# Tuning a helical minibinder against HPr

Target, the phosphocarrier protein HPr from the Terrabacteria group: MARGLQTTRGEIPDPDNRRGVEATAERRLTITNKVGLHARPAALFVQTAARFKDTRVEVVKDGLVRDAKSILGVLTLGVSQGTMITVRAEGPQADAAVAALTDLVSRDFDE

Starting minibinder, 65 residues: QSRKEIARRKLEAMDRSYKRRMEEFERRVAATGDARERRRLRERFFSRFEEFMKRIYELLAILRQ

Folding the sequences together gives this model.
């Protein structure tokens, strides 16, 4: 069986996942822009996540998990300047999704 | 239906509508080969954004009462 329950370190699939290997990625970020994840920054965040159609993208604050592709989900997290969030993704483009959102945050949403 | 329940339902409908519009916007941007037209599509999409956000925040304020 080429798809055994044992994998290499790094991108380790869940042993109970029978749907095949899916990449995962996550990164902790501090939000430094003045308004946080509200208004235009929130829309840019959601738009960026939405580019990765075959990949689930989530944003986490204080244990609360939201779909990063939902504008209402992002807005209701209450992410202000200085808030730490985790961006995580699962799917074929997980690394690319996390990298794109990290880059957006690092640029303060092109403000 | 209470004011909070009505507001919650409107917010959920606005969220579904925004997701649908974002998907359509991304599809149109991906389909055009003209960088100038892509920029105009982005500007147009975001030109409606302030009114949308104002309405979202008004409804969220109702839920916090």
């Amino acid at each position: 069986m080429a798809r055994g329950l044992q994998t290499t370190r790094g991108e380790i699939p869940d042993p109970d996942n029978r749907r095949g290997v899916e990449a995962t990625a996550e990164r902790r970020l501090t939000i430094t822009n003045k308004v946080g994840l509200h208004a235009r920054p929130a829309a840019l965040f959601v738009q960026t996540a939405a580019r990765f159609k075959d990949t689930r993208v989530e944003v986490v604050k204080d244990g609360l998990v939201r779909d990063a592709k939902s504008i209402l989900g992002v807005l209701t997290l209450g992410v202000s300047q200085g808030t730490m969030i985790t961006v995580r993704a699962e799917g074929p483009q997980a690394d690319a999704a996390v990298a794109a959102l990290t880059d957006l945050v690092s640029r303060d949403f092109d403000e | 239906q209470s004011r909070k329940e009505i507001a919650r339902r409107k917010l959920e409908a606005m969220d579904r509508s925004y997701k649908r519009r974002m998907e359509e916007f991304e599809r149109r941007v991906a389909a055009t080969g003209d960088a100038r037209e892509r920029r105009r599509l982005r500007e147009r999409f975001f030109s409606r954004f302030e009114e949308f956000m104002k309405r979202i925040y008004e409804l969220l304020a109702i839920l916090r009462q």

The site was a largely helical surface of HPr, spanning roughly H38 to R51 and D67 to T76. On the binder's first helix, D15 hydrogen-bonded to target S70 and the backbone of I71 and L72, while K19 formed a salt bridge with target D67. Binder M22, F25 and E26 gathered around target Q47. The second helix laid F46, F49, F52 and M53 against the target, and its Y57 reached target H38.

All structures and binding effects described here came from computation, and none was measured.

## 1. F25->Y and M53->I

F25->Y in the first helix, with M53->I in the second, ranked about level with the starting design. Y25 only grazed target Q47, where F25 had packed, although binder M22 and E26 gained packing nearby. The shorter, branched I53 kept target L75 but lost A39. Neither replacement was kept.

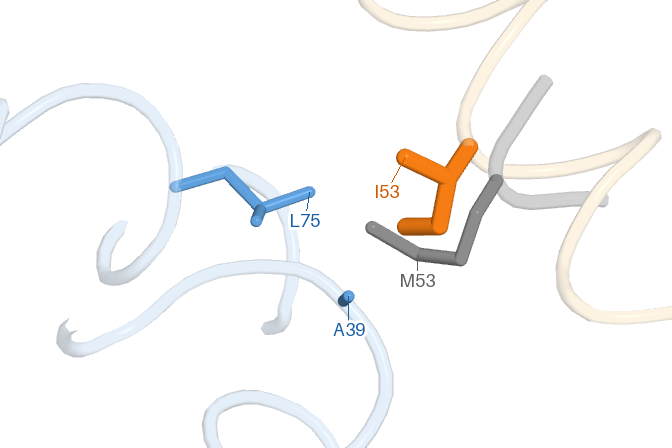
M53->I near target A39 and L75, with the old side chain gray, the new one orange and target residues blue. Only one of the repeated predictions is pictured each time, with dashes for its possible hydrogen bonds; the text counts only contacts that most of the models share.

## 2. R39->E

R39->E in the second helix was computed to be neutral and was not kept. Neither side chain made steady contact with HPr, which probably explains why reversing the charge mattered so little.

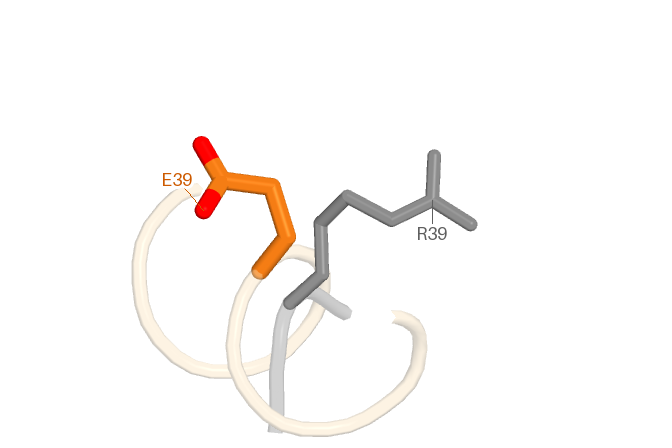
R39->E, with no target residue close enough to be drawn.

## 3. M22->L and E26->D

The first-helix pair M22->L and E26->D left the ranking essentially unchanged. Leucine added target V46 to methionine's contact with Q47, while the shorter aspartate lost glutamate's hydrogen bond to that glutamine. Gain and loss may have cancelled, and the starting design remained the running best.

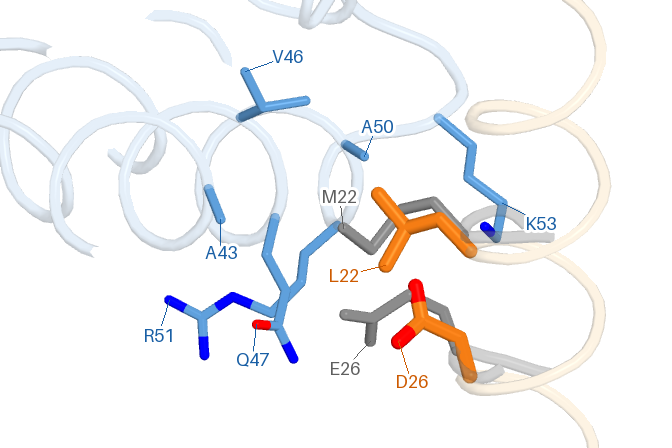
M22->L and E26->D beside target A43, V46, Q47, A50, R51 and K53.

## 4. E26->N

E26->N ranked higher and became the running best. The hydrogen bond to target Q47 gave way to glancing contacts with Q47, A50 and R51, and binder M22 gained packing against target V46. A small, neutral amide may suit this edge of the site, though its own contacts did not explain the improvement.

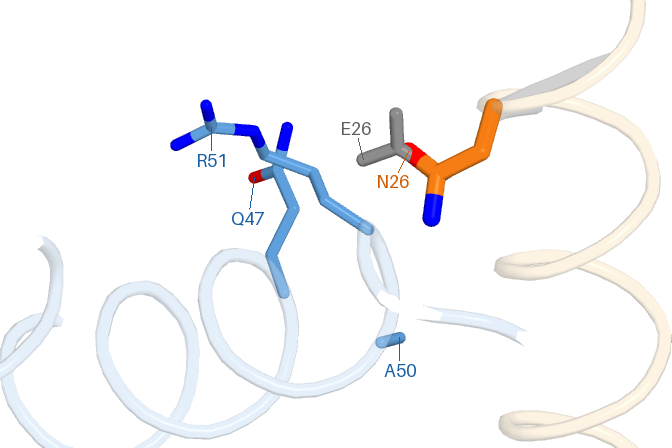
E26->N near target Q47, A50 and R51.

## 5. R42->K

R42->K in the second helix made no appreciable difference and was set aside. The replacement preserved the positive charge, and neither residue engaged the target consistently.

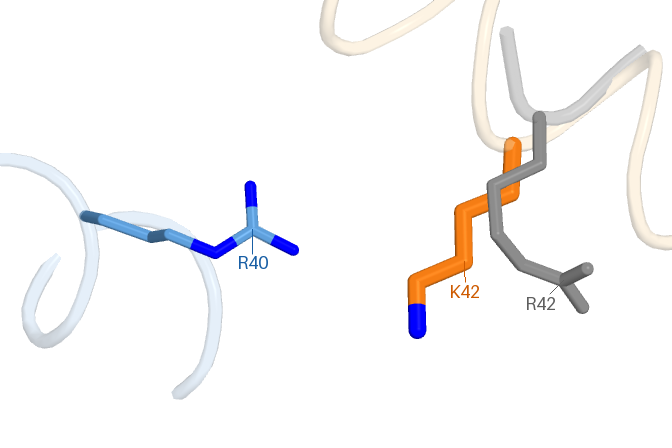
R42->K with target R40.

## 6. F49->Y and L60->F

Together, F49->Y and L60->F in the second helix were expected to hurt binding badly and were dropped. Y49 gained a hydrogen bond to the backbone of target R40 but lost contact with A39. F60 spread across target L72, L75 and T76, where leucine had met only T76. The extra bulk may have disturbed how the helix sat, but neither replacement could be blamed alone.

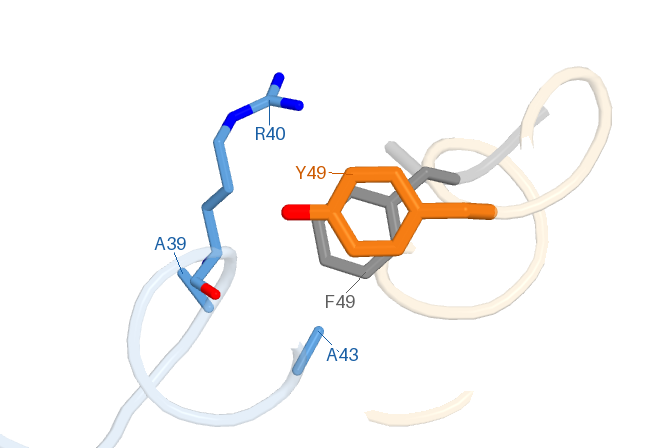
F49->Y beside target A39, R40 and A43.

## 7. Y57->I

Y57->I ranked lower than the running best and was not kept. Tyrosine had hydrogen-bonded to target H38, whereas isoleucine found no lasting contact. A short, nonpolar side chain probably lacked both the reach and the chemistry for this target loop.

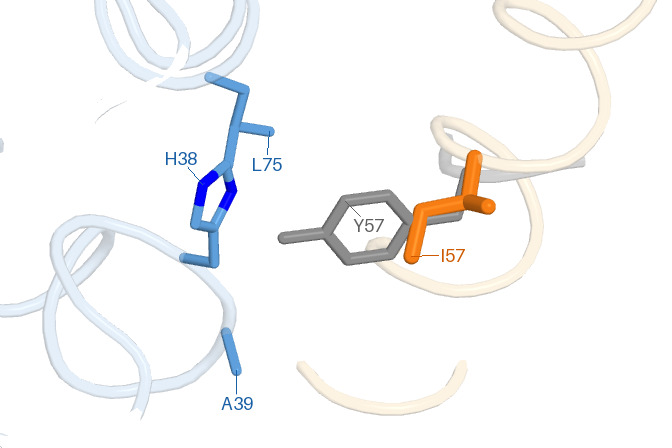
Y57->I with target H38, A39 and L75.

## 8. D15->L

D15->L was computed to be strongly unfavorable and was discarded. Aspartate had hydrogen-bonded to target S70 and the backbone of I71 and L72. With leucine, the binder could not be placed reliably on HPr. A carboxylate suits the exposed backbone NH groups at the start of a helix, and leucine would presumably leave them without a partner.

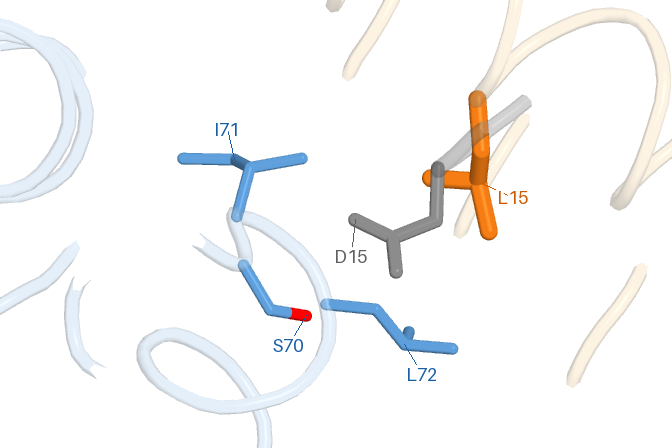
D15->L at target S70, I71 and L72.

## 9. F49->W and I56->V

The variant combining F49->W and I56->V ranked far lower, so the running best stood. Tryptophan met the same target residues as phenylalanine: A39, R40 and A43. Further along the second helix, valine nearly lost isoleucine's contact with target L75. Crowding at one position, a gap at the other, or both could have been responsible.

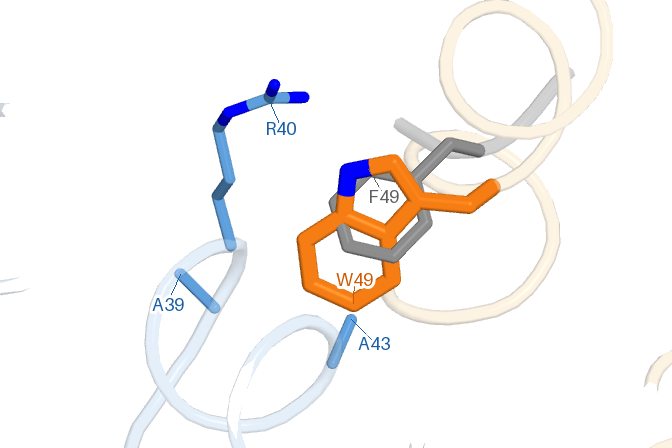
F49->W against target A39, R40 and A43.

## 10. N26->E and Y57->A

N26->E with Y57->A was expected to hurt binding greatly, and neither was kept. Glutamate recovered its hydrogen bond to target Q47, while alanine lost tyrosine's bond to target H38. The result agreed with the earlier preference for N26 and the cost of a short, nonpolar residue at binder position 57, though their shares were unknown.

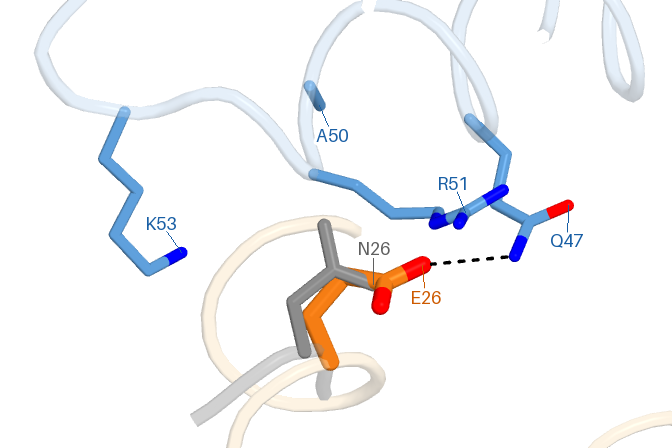
N26->E near target Q47, A50, R51 and K53.

## 11. Y18->F and M53->I

Y18->F and M53->I were computed to be favorable, and both joined N26 in the running best. In the first helix, F18 still rested on target I71. I53 now packed there too, replacing methionine's contacts with target A39 and L75, and binder F46 gained target L44.

Removing a hydroxyl beside a nonpolar patch can make burial easier. However, M53->I had appeared before only in a different, neutral pair, so the credit remained shared.

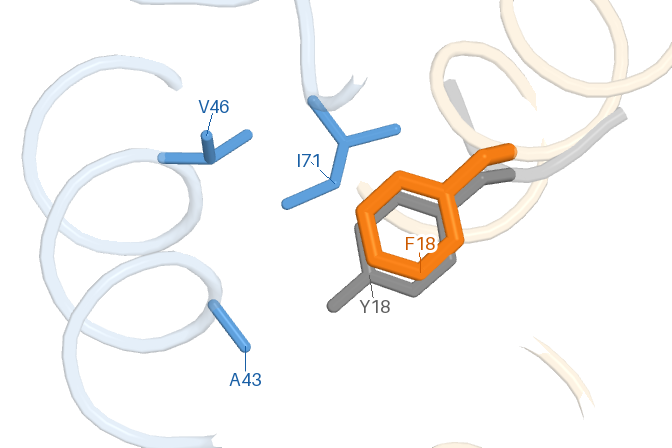
Y18->F among target A43, V46 and I71.

## 12. Y57->Q

Y57->Q ranked on a par with the running best and was not adopted. In this background, tyrosine had bonded to the backbone of target A39 and leaned on L75, while glutamine merely brushed L75. The contacts did not explain this tolerance, though a flexible polar residue may suit the position better than isoleucine did.

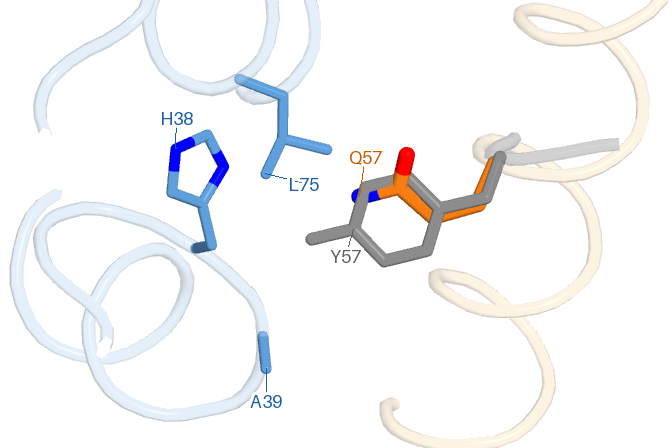
Y57->Q near target H38, A39 and L75.

## 13. S47->T and F49->S

S47->T and F49->S in the second helix were expected to help binding, and both were carried forward. T47 lightly touched target R40, where serine had made no steady contact. S49 gave up the ring's packing on target A39, R40 and A43, keeping only a faint touch on A43.

Meanwhile, binder F46, E50 and I53 gained packing against target Q47, R40 and A39, respectively, although binder F52 lost target I71. Less bulk may have let the helix settle differently, but neither replacement was tested alone.

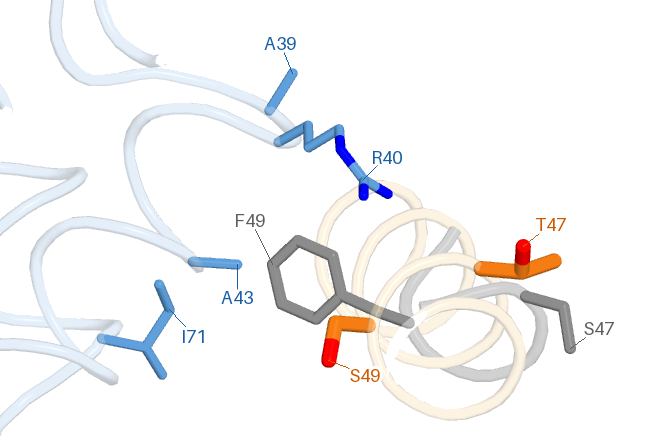
F49->S and S47->T with target A39, R40, A43 and I71.

## 14. F46->Y

F46->Y ranked lower and was dropped. Tyrosine preserved the packing against target R40, A43 and L44, and exchanged packing on Q47 for a hydrogen bond. That bond may not have repaid the cost of taking the hydroxyl out of water.

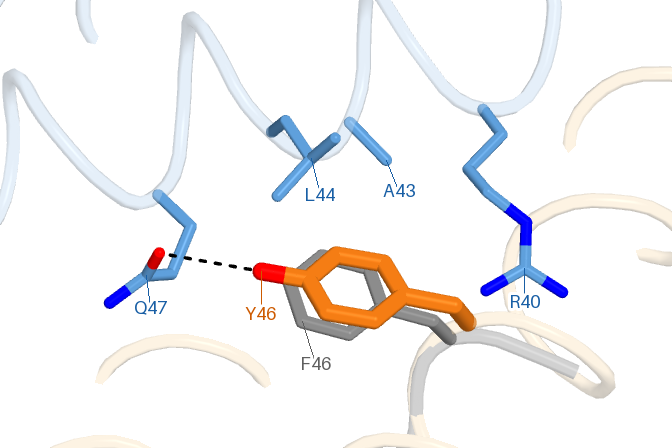
F46->Y among target R40, A43, L44 and Q47.

## 15. I56->T and L60->F

The pair I56->T and L60->F was computed to be unfavorable, leaving the running best unchanged. Isoleucine had covered target I71 and L75, but the smaller, polar threonine scarcely reached L75. F60 again extended from target T76 onto L72 and L75. Lost nonpolar packing or an oversized ring may have outweighed the contacts gained here and elsewhere.

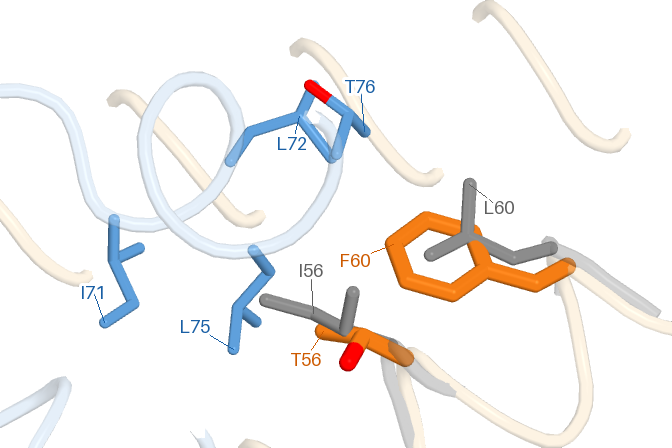
L60->F and I56->T beside target I71, L72, L75 and T76.

## 16. D15->V

D15->V ranked far lower and was rejected. Valine still touched target L72 but lost all of aspartate's hydrogen bonds, and the salt bridge from binder K19 to target D67 also disappeared. As with leucine, a nonpolar side chain apparently could not stand in for this polar anchor.

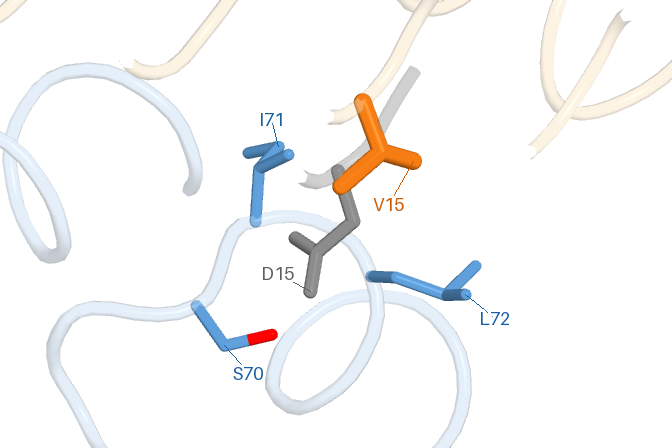
D15->V at target S70, I71 and L72.

## The final design and what HPr wants

Variant 13 was the overall best and ranked far higher than the start, with a confidently predicted interface. It carried Y18->F, E26->N, S47->T, F49->S and M53->I.

Final sequence: QSRKEIARRKLEAMDRSFKRRMEEFNRRVAATGDARERRRLRERFFTRSEEFIKRIYELLAILRQ

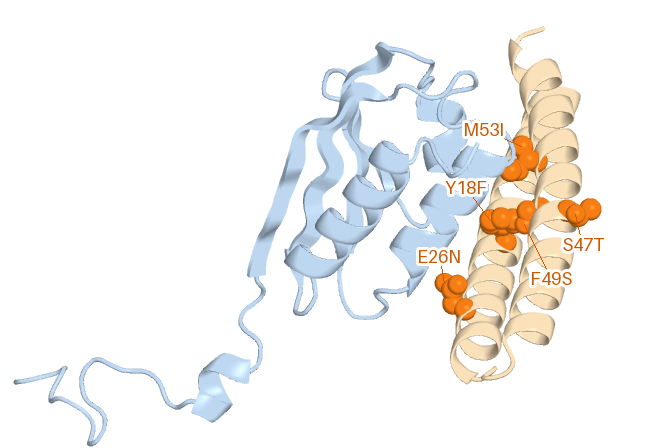
The final complex, with the target pale blue, the binder pale orange and side chains that differ from the start as orange spheres.

Above all, the predictions favored aspartate at binder position 15, bonded to target S70 and the backbone of I71 and L72. Around it, the binder's nonpolar L11, F18, I53, I56 and L60 covered target I71, L72, L75 and T76. On the other target helix, binder F46 spanned R40, A43, L44 and Q47.

Asparagine was preferred to glutamate at binder position 26, and in the final model it hydrogen-bonded to target Q47, beside binder M22 and F25. Binder K19 and E50 formed salt bridges with target D67 and R40, respectively, though neither was varied. Binder Y57 bonded to target H38, and glutamine was tolerated in its place.

The predictions argued against aliphatic residues at binder positions 15 and 57, and against a hydroxyl on F46. On the weaker evidence of paired replacements, they also favored a small residue at position 49 and disfavored larger rings there, a smaller residue at 56 and phenylalanine at 60.